A surface that sets charged side chains among aromatic and aliphatic ones poses a double problem: a partner must cover the nonpolar patches while replacing the water it strips from the polar groups. Here that surface is formed by strands and helices of the addiction module toxin RelE from the Patescibacteria group, and the binder is an antibody Fv. All structures and binding effects come from computation, not measurement.

Target: MQGNYSVQIEDFAERHFIKSFQKKYKAHWDITLRAITAELERIDMLLKTDRAETMCDVGGIRIVKTKFKVVKTKESAKTSGNRCIVAWHPDKQFVYVLLIYGKTDLSGSNETAQWTKLVKENYPQYSKIL

Starting Fv: VH: QVQLLESGAELARPGASVKLSCKASGYTFTSHFGQWVRQRPGQGLEWIGAINIYSGSTRYSQKFKGKATLTADTSSSTASMQLSSLASEDSAVYYCARESLSYAYWGQGTSVTVSS VL: DIQMTQSPSSLSASLGGKVTITCKANQDLSSEVAWYQHKPGKGPRLLIYYFEFLASGISSRFSGSGSGRDYSFSISNLEPEDAATYYCLQQFSPIKTFGGGTKLEIK

Backbone model:
């Protein structure tokens, strides 16, 4: 389907990150997650903005990092520290949300190394392209 | 904990319709696809179709186009399949499922019996 | 719809043994094959995804391999609980297809 991609949130993201966001932000999180999903349905358009970046593009699969803010907070998407890591499969018209994290969810100072490790550990099918 | 609870057994006459339901809990219902599969007596598993819960968009195997209609009600976290123009070959156990990249969750199955 | 040819249709094996089941597609699946176990009265159970990876909580006695159109699934050190019907499933297409199934009996 041209222009709209199917978006699926993976169980690891739901279990390990989304529950924390739900507890902290309650109803504001539900609205935020719908907005994240709607943006990712047009990931081709989102990538034309400074809110998304391709991290790798191998074998027709792209790993993309996006930025978001929780609604009704004062931070911008860029300054919030909130990120999604997604696998975009253009040939399937599908986006898999692998991680959804905030500033306090990753330990240490090297964000890229940390989310890369989590993806490789929990989604081994993407190890070869990271 | 993720659960898919299917509706109870159905007994129907040829030509009738039935609506099977699958109530989801333990996850964000709108963030996943719902799928339906059946197994006729003595036969293998047959994939019927899937619905994108968020958009309502559906996909069907060719065999089930016109036979199955998938819907979802987000307010009750319930996916449904209507089977129309029932015939004896539609007697089967019907499963709902939710898949992800590395997990699959299945209902317990709903028996549908079509007899005169 | 993509066609999946699974063989054998039935299989009998001894405890502690090893069995291998194959599936062939009528087109390249780009490794998007899963393997399921199905027992009467229960929902199907995912064993292997993306042709080779174990689903959560699944024993390493189960394994998968293959590429392109040809995929294999094996069970080693057979246990009585392995008696079931096994299915491959292609997930490359938005319209999924099961193989015909393999009924495994443990003698």
């Amino acid at each position: 389907m041209q222009g709209n991609y199917s978006v699926q949130i993976e169980d690891f993201a739901e279990r390990h990150f989304i529950k924390s966001f739900q507890k902290k932000y309650k109803a504001h999180w539900d609205i935020t997650l719908r907005a994240i999903t709607a943006e990712l349905e047009r990931i081709d358009m989102l990538l034309k903005t400074d809110r998304a970046e391709t991290m790798c593009d191998v074998g027709g699969i792209r790993i993309v990092k996006t930025k978001f803010k929780v609604v009704k907070t004062k931070e911008s998407a860029k300054t919030s520290g909130n990120r999604c890591i997604v696998a975009w499969h253009p040939d399937k018209q599908f986006v898999y949300v692998l991680l959804i994290y905030g500033k306090t969810d990753l330990s240490g100072s090297n964000e890229t190394a940390q989310w890369t490790k989590l993806v490789k550990e929990n989604y081994p099918q993407y190890s070869k392209i990271l | 904990q993720v659960q898919l609870l299917e509706s109870g057994a159905e007994l129907a006459r040829p030509g009738a319709s039935v609506k099977l339901s699958c109530k989801a809990s333990g996850y964000t219902f709108t963030s996943h696809f719902g799928q339906w599969v059946r197994q006729r007596p003595g036969q293998g598993l047959e994939w019927i179709g899937a619905i994108n819960i968020y958009s309502g968009s559906t996909r069907y195997s060719q065999k089930f186009k016109g036979k199955a209609t998938l819907t979802a009600d987000t307010s009750s976290s319930t996916a449904s399949m209507q089977l129309s123009s029932l015939a004896s070959e539609d007697s089967a156990v019907y499963y709902c499922a939710r898949e992800s990249l590395s997990y699959a969750y299945w209902g317990q199955g709903t028996s549908v019996t079509v007899s005169s | 719809d993509i066609q999946m040819t699974q063989s054998p249709s039935s299989l009998s094996a001894s405890l502690g043994g090893k069995v291998t089941i194959t599936c062939k597609a009528n087109q390249d699946l780009s490794s998007e094959v899963a393997w399921y176990q199905h027992k009467p009265g229960k929902g199907p159970r995912l064993l292997i995804y993306y042709f080779e990876f174990l689903a959560s909580g699944i024993s390493s006695r189960f394994s998968g391999s293959g590429s392109g159109r040809d995929y294999s699934f094996s069970i080693s050190n057979l246990e009585p609980e392995d008696a079931a019907t096994y299915y491959c499933l292609q997930q490359f297409s938005p319209i999924k297809t099961f193989g015909g199934g393999t009924k495994l009996e443990i003698k």

Heavy- and light-chain residues carry the prefixes H: and L:, numbered sequentially along each chain; target residues have no prefix. Each candidate is made from, and compared with, the best design so far, called the reference.

H:Y103W + L:F53Y is disfavored by the calculation. H:Tyr103 lies against Asp11 and Arg15 and hydrogen-bonds to the latter, whereas tryptophan finds no lasting contact. L:Tyr53 keeps the packing on Pro124 and Gln125 and adds a hydrogen bond to the Pro124 backbone. The loss in CDR-H3 plausibly outweighs that gain.

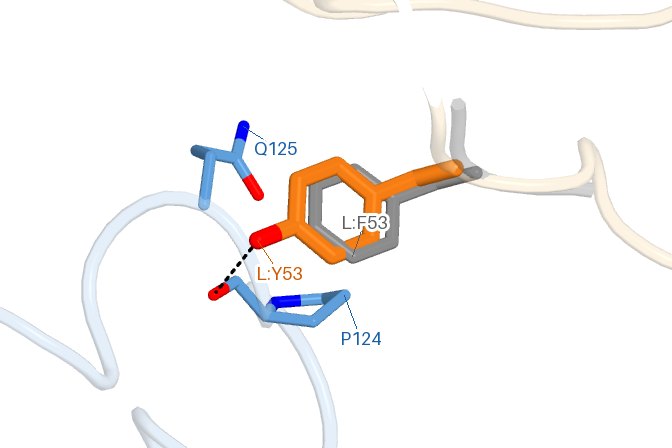
L:F53Y beside Pro124 and Gln125, with the old side chain gray, the new one orange and target residues blue. Here and below, any dashes link polar atoms that lie close in one sampled model; the text follows the consensus of the predictions, so the two can differ.

The calculation favors H:S31N, which becomes the reference. In CDR-H1, asparagine rests on Ile9 as serine did, but the main-chain hydrogen bond to Ile9 is not seen in this model, and H:Tyr54 leaves Thr37 and Glu41. These contacts do not explain the gain.

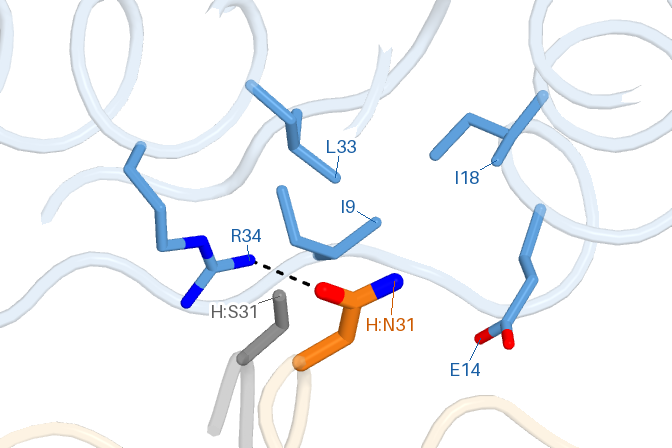
H:S31N with Ile9, Glu14, Leu33 and Arg34.

H:Y54R + L:F92Y is also favored and carried forward. In CDR-H2, a tyrosine now lying against Arg34 gives way to an arginine that packs on Thr37 and forms a salt bridge with Glu41. In CDR-L3, phenylalanine on Lys92 becomes tyrosine packed against and hydrogen-bonded to Asp91. Each replacement gives an acid a polar partner, and either may be responsible.

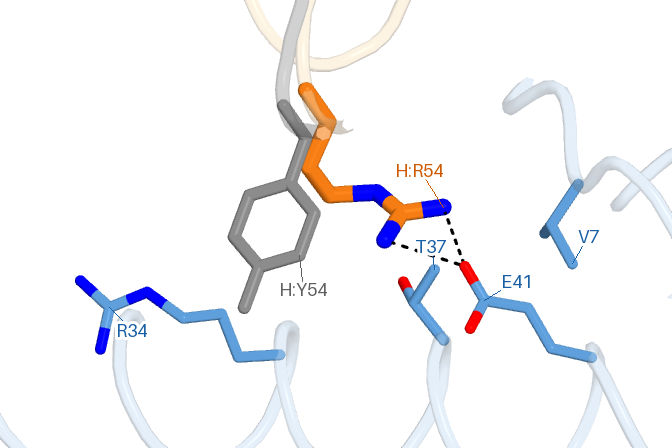
H:Y54R with Val7, Arg34, Thr37 and Glu41.

L:I95L leaves the calculation indifferent, so the reference stays. Neither isomer makes steady contact from this CDR-L3 position, and a new hydrogen bond from the L:Gln91 backbone to Lys92 brings no evident benefit.

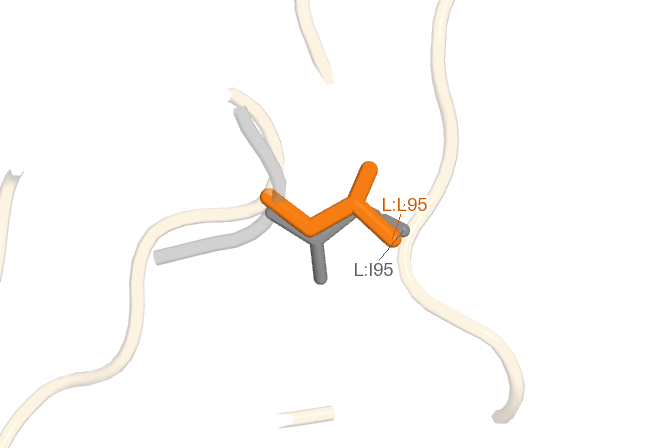
L:I95L, with no target residue near enough to draw.

H:R59M + L:Y49L + L:F53Y + L:Q91W is disfavored. Methionine cannot reproduce the hydrogen bond from H:Arg59 to Ser6. L:Trp91 engages Lys92 more closely than glutamine did, but L:Glu32 stops packing on that lysine. Framework position L:49 still only grazes the target, and L:Tyr53 packs as phenylalanine did. The lost arginine is one possible cause among several.

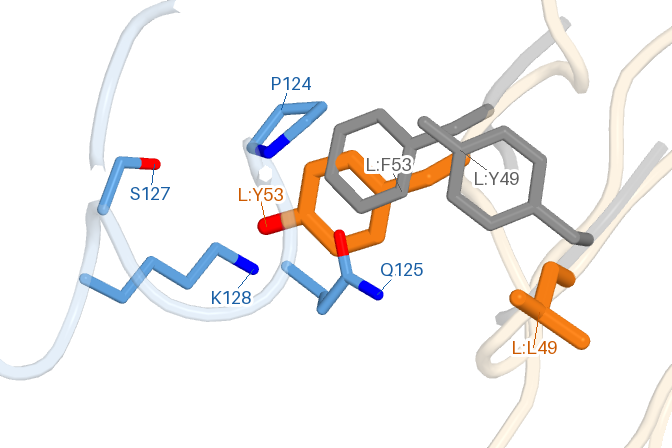
L:F53Y and L:Y49L near Pro124, Gln125, Ser127 and Lys128.

With L:S31N the result is essentially unchanged, and the reference stands. Neither serine nor asparagine at this CDR-L1 position keeps contact with the target.

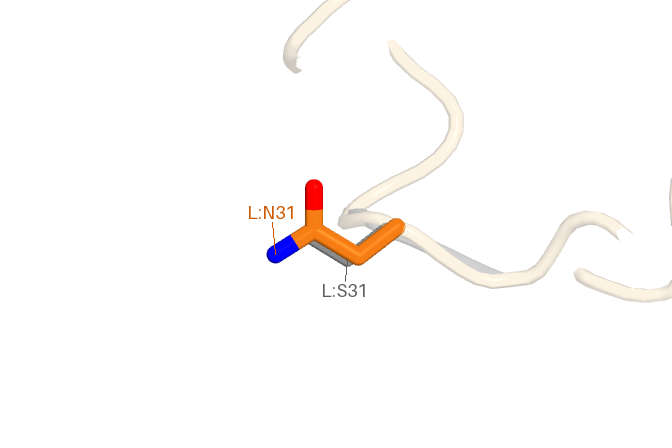
L:S31N, with no target residue within drawing range.

H:H32Y is neutral and is not adopted. Histidine hydrogen-bonds to Glu14 and the Ile9 backbone; tyrosine retains the Glu14 bond and trades the other for packing on both residues. The exchange appears to be even.

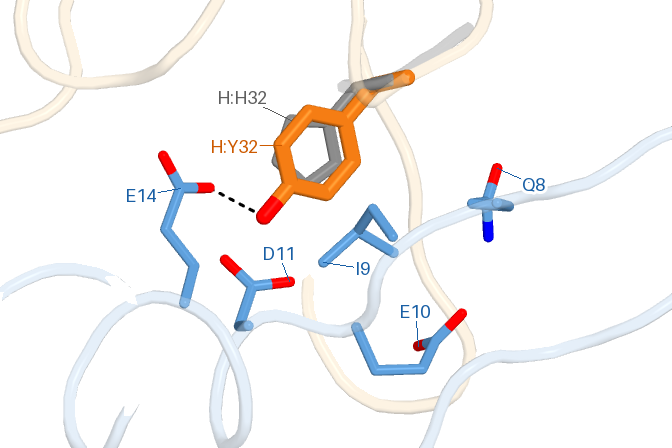
H:H32Y among Gln8, Ile9, Glu10, Asp11 and Glu14.

On its own, H:Y103W is disfavored by the calculation. The packing of tyrosine on Asp11 disappears, and H:His32 loses its bond to Glu14, although new hydrogen bonds form elsewhere. The bulkier indole probably fits poorly here, which could also account for the earlier result with L:F53Y.

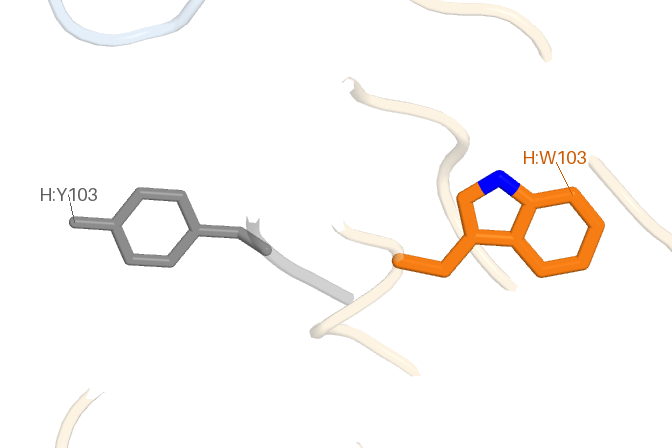
H:Y103W, with the old binder laid onto the new pose and no target residue close enough to draw.

The calculation strongly disfavors H:L101V + H:Y105I. From CDR-H3, H:Leu101 packs against Glu10, Tyr96, Tyr123 and Tyr126 while its backbone hydrogen-bonds to Glu10. The shorter valine keeps only the Tyr96 contact. H:Ile105 loses tyrosine's marginal touch on Asp11, and CDR-H1 loses its hydrogen bonds to the Ile9 backbone. Giving up both packing and polar bonds may explain the size of the decline.

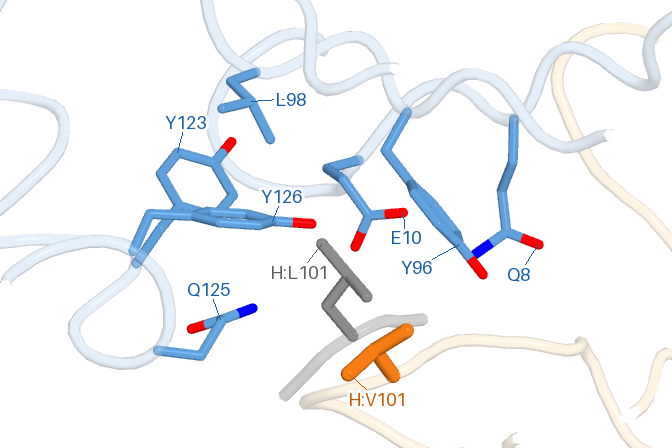
H:L101V with Glu10, Tyr96, Tyr123 and Tyr126.

H:F33L + H:S100G + L:E32Q + L:K96D is favored and becomes the reference. H:Leu33 covers Ser6 and Phe94 as phenylalanine did, and H:Gly100, like serine, only brushes the target. L:Gln32 gives up glutamate's salt bridge to Lys92 and hydrogen-bonds to His89. L:Asp96 takes over that bridge, from a position where lysine had no steady contact. H:Arg59 also gains packing on Phe94 and bonds to the backbone of Lys92 and Gln93. Better charge matching is an attractive explanation, but no replacement is tested alone.

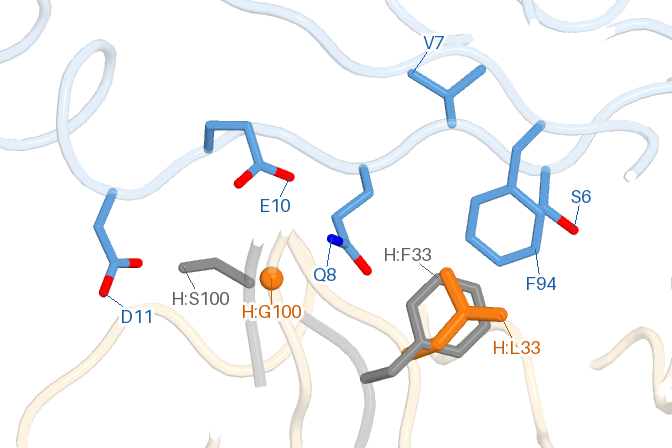
H:F33L and H:S100G with Ser6, Gln8, Glu10, Asp11 and Phe94.

H:L101T + H:Y103T makes no clear difference, and the reference is retained. H:Thr101 no longer reaches Tyr123 or Tyr126, but unlike the similarly sized valine it preserves the backbone bond to Glu10 and adds another through its hydroxyl. H:Thr103 merely skims Asp11, losing tyrosine's bonds to Glu10 and the Asp11 backbone. New polar contacts, including some in CDR-H1, may compensate; evidently neither original residue is indispensable.

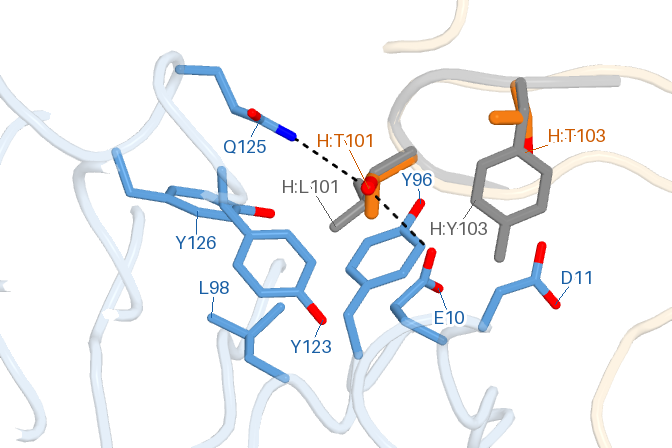
H:L101T and H:Y103T with Glu10, Asp11, Tyr96, Tyr123 and Tyr126.

H:N31I + H:Y103V + L:Y49I + L:D96K is heavily disfavored. H:Ile31 preserves the Ile9 contacts, and L:Ile49 remains peripheral. H:Val103 packs on Asp11 without tyrosine's hydrogen bonds. Restoring L:Lys96 removes the salt bridge to Lys92, while H:Arg59 lets go of Ser6 and Gln93. The charge reversal is a likely contributor, though its share cannot be separated.

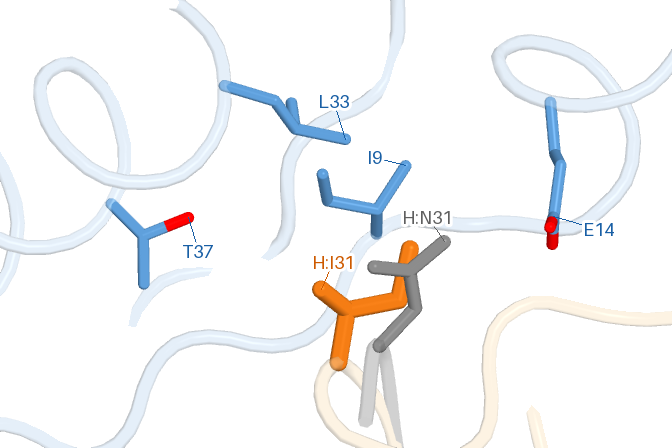
H:N31I with Ile9, Glu14, Leu33 and Thr37.

The calculation neither favors nor disfavors H:S55T, which is set aside. Serine and threonine both sit at the edge of contact with Glu41, so the added methyl seems to have little to do.

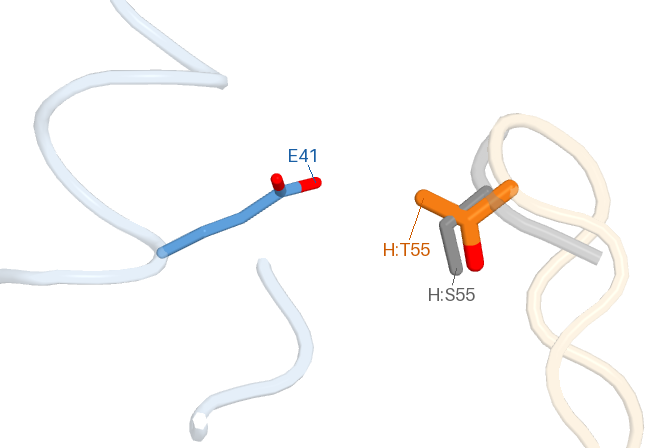
H:S55T beside Glu41.

H:S55I + H:L101M is strongly disfavored. H:Ile55 packs on Asn4, Tyr5 and Gln93, where serine only approached Glu41. H:Met101 keeps leucine's packing partners and adds Leu98, but lacks the backbone bond to Glu10. The Fv shifts, and H:Thr28 loses a bond to Glu14 while H:Asn31 leaves Ile9. The extra nonpolar contact seems to come at the expense of the polar anchors.

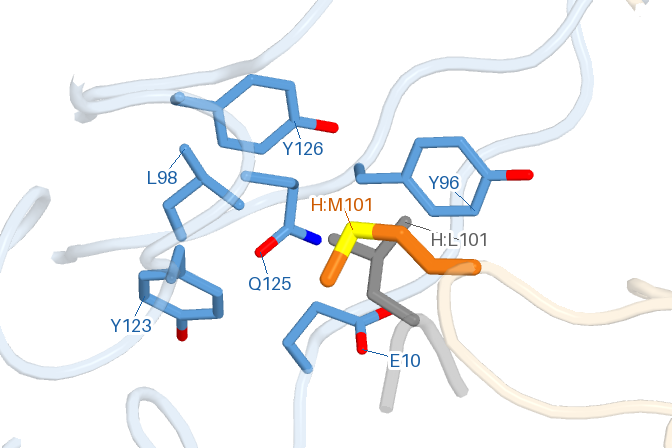
H:L101M with Glu10, Tyr96, Leu98, Tyr123 and Tyr126.

The best design overall carries H:S31N + H:F33L + H:Y54R + H:S100G + L:E32Q + L:F92Y + L:K96D. The calculation greatly favors it over the start, and its interface is predicted with confidence.

Final Fv: VH: QVQLLESGAELARPGASVKLSCKASGYTFTNHLGQWVRQRPGQGLEWIGAINIRSGSTRYSQKFKGKATLTADTSSSTASMQLSSLASEDSAVYYCAREGLSYAYWGQGTSVTVSS VL: DIQMTQSPSSLSASLGGKVTITCKANQDLSSQVAWYQHKPGKGPRLLIYYFEFLASGISSRFSGSGSGRDYSFSISNLEPEDAATYYCLQQYSPIDTFGGGTKLEIK

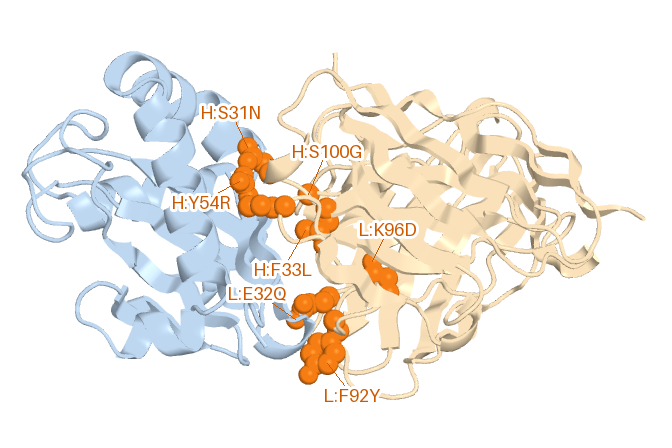
The final complex, with the target pale blue, the binder pale orange and side chains that differ from the start as orange spheres.

The predictions favor a binder that satisfies the polar groups from Gln8 to Glu14. H:Thr28 and a hydrogen-bonding ring at H:32 serve Glu14, H:Asn31 rests on Ile9, and H:Arg98 pairs with Asp11. H:101 appears to need its backbone bond to Glu10, with leucine packing on the nearby tyrosines or, alongside H:Thr103, threonine adding a hydrogen bond. Tyrosine suits H:103.

Around Lys92, the favored arrangement has an acid at L:96, tyrosine at L:92 for Asp91, glutamine at L:32 for His89, and arginine at H:59. H:Leu33 covers Phe94, and aromatic rings at L:50 and L:53 lie against the Pro124–Gln125 patch. H:Arg54 packs on Thr37, though its Glu41 bridge is absent from the final model. Much of this arrangement is supported only by grouped replacements.

The clearest thing to avoid is tryptophan at H:103. Valine or methionine at H:101, isoleucine at H:55, methionine at H:59 and a return to lysine at L:96 are suspect, each within a disfavored combination. Conservative replacements at L:31, L:95 and H:55 offer no predicted gain.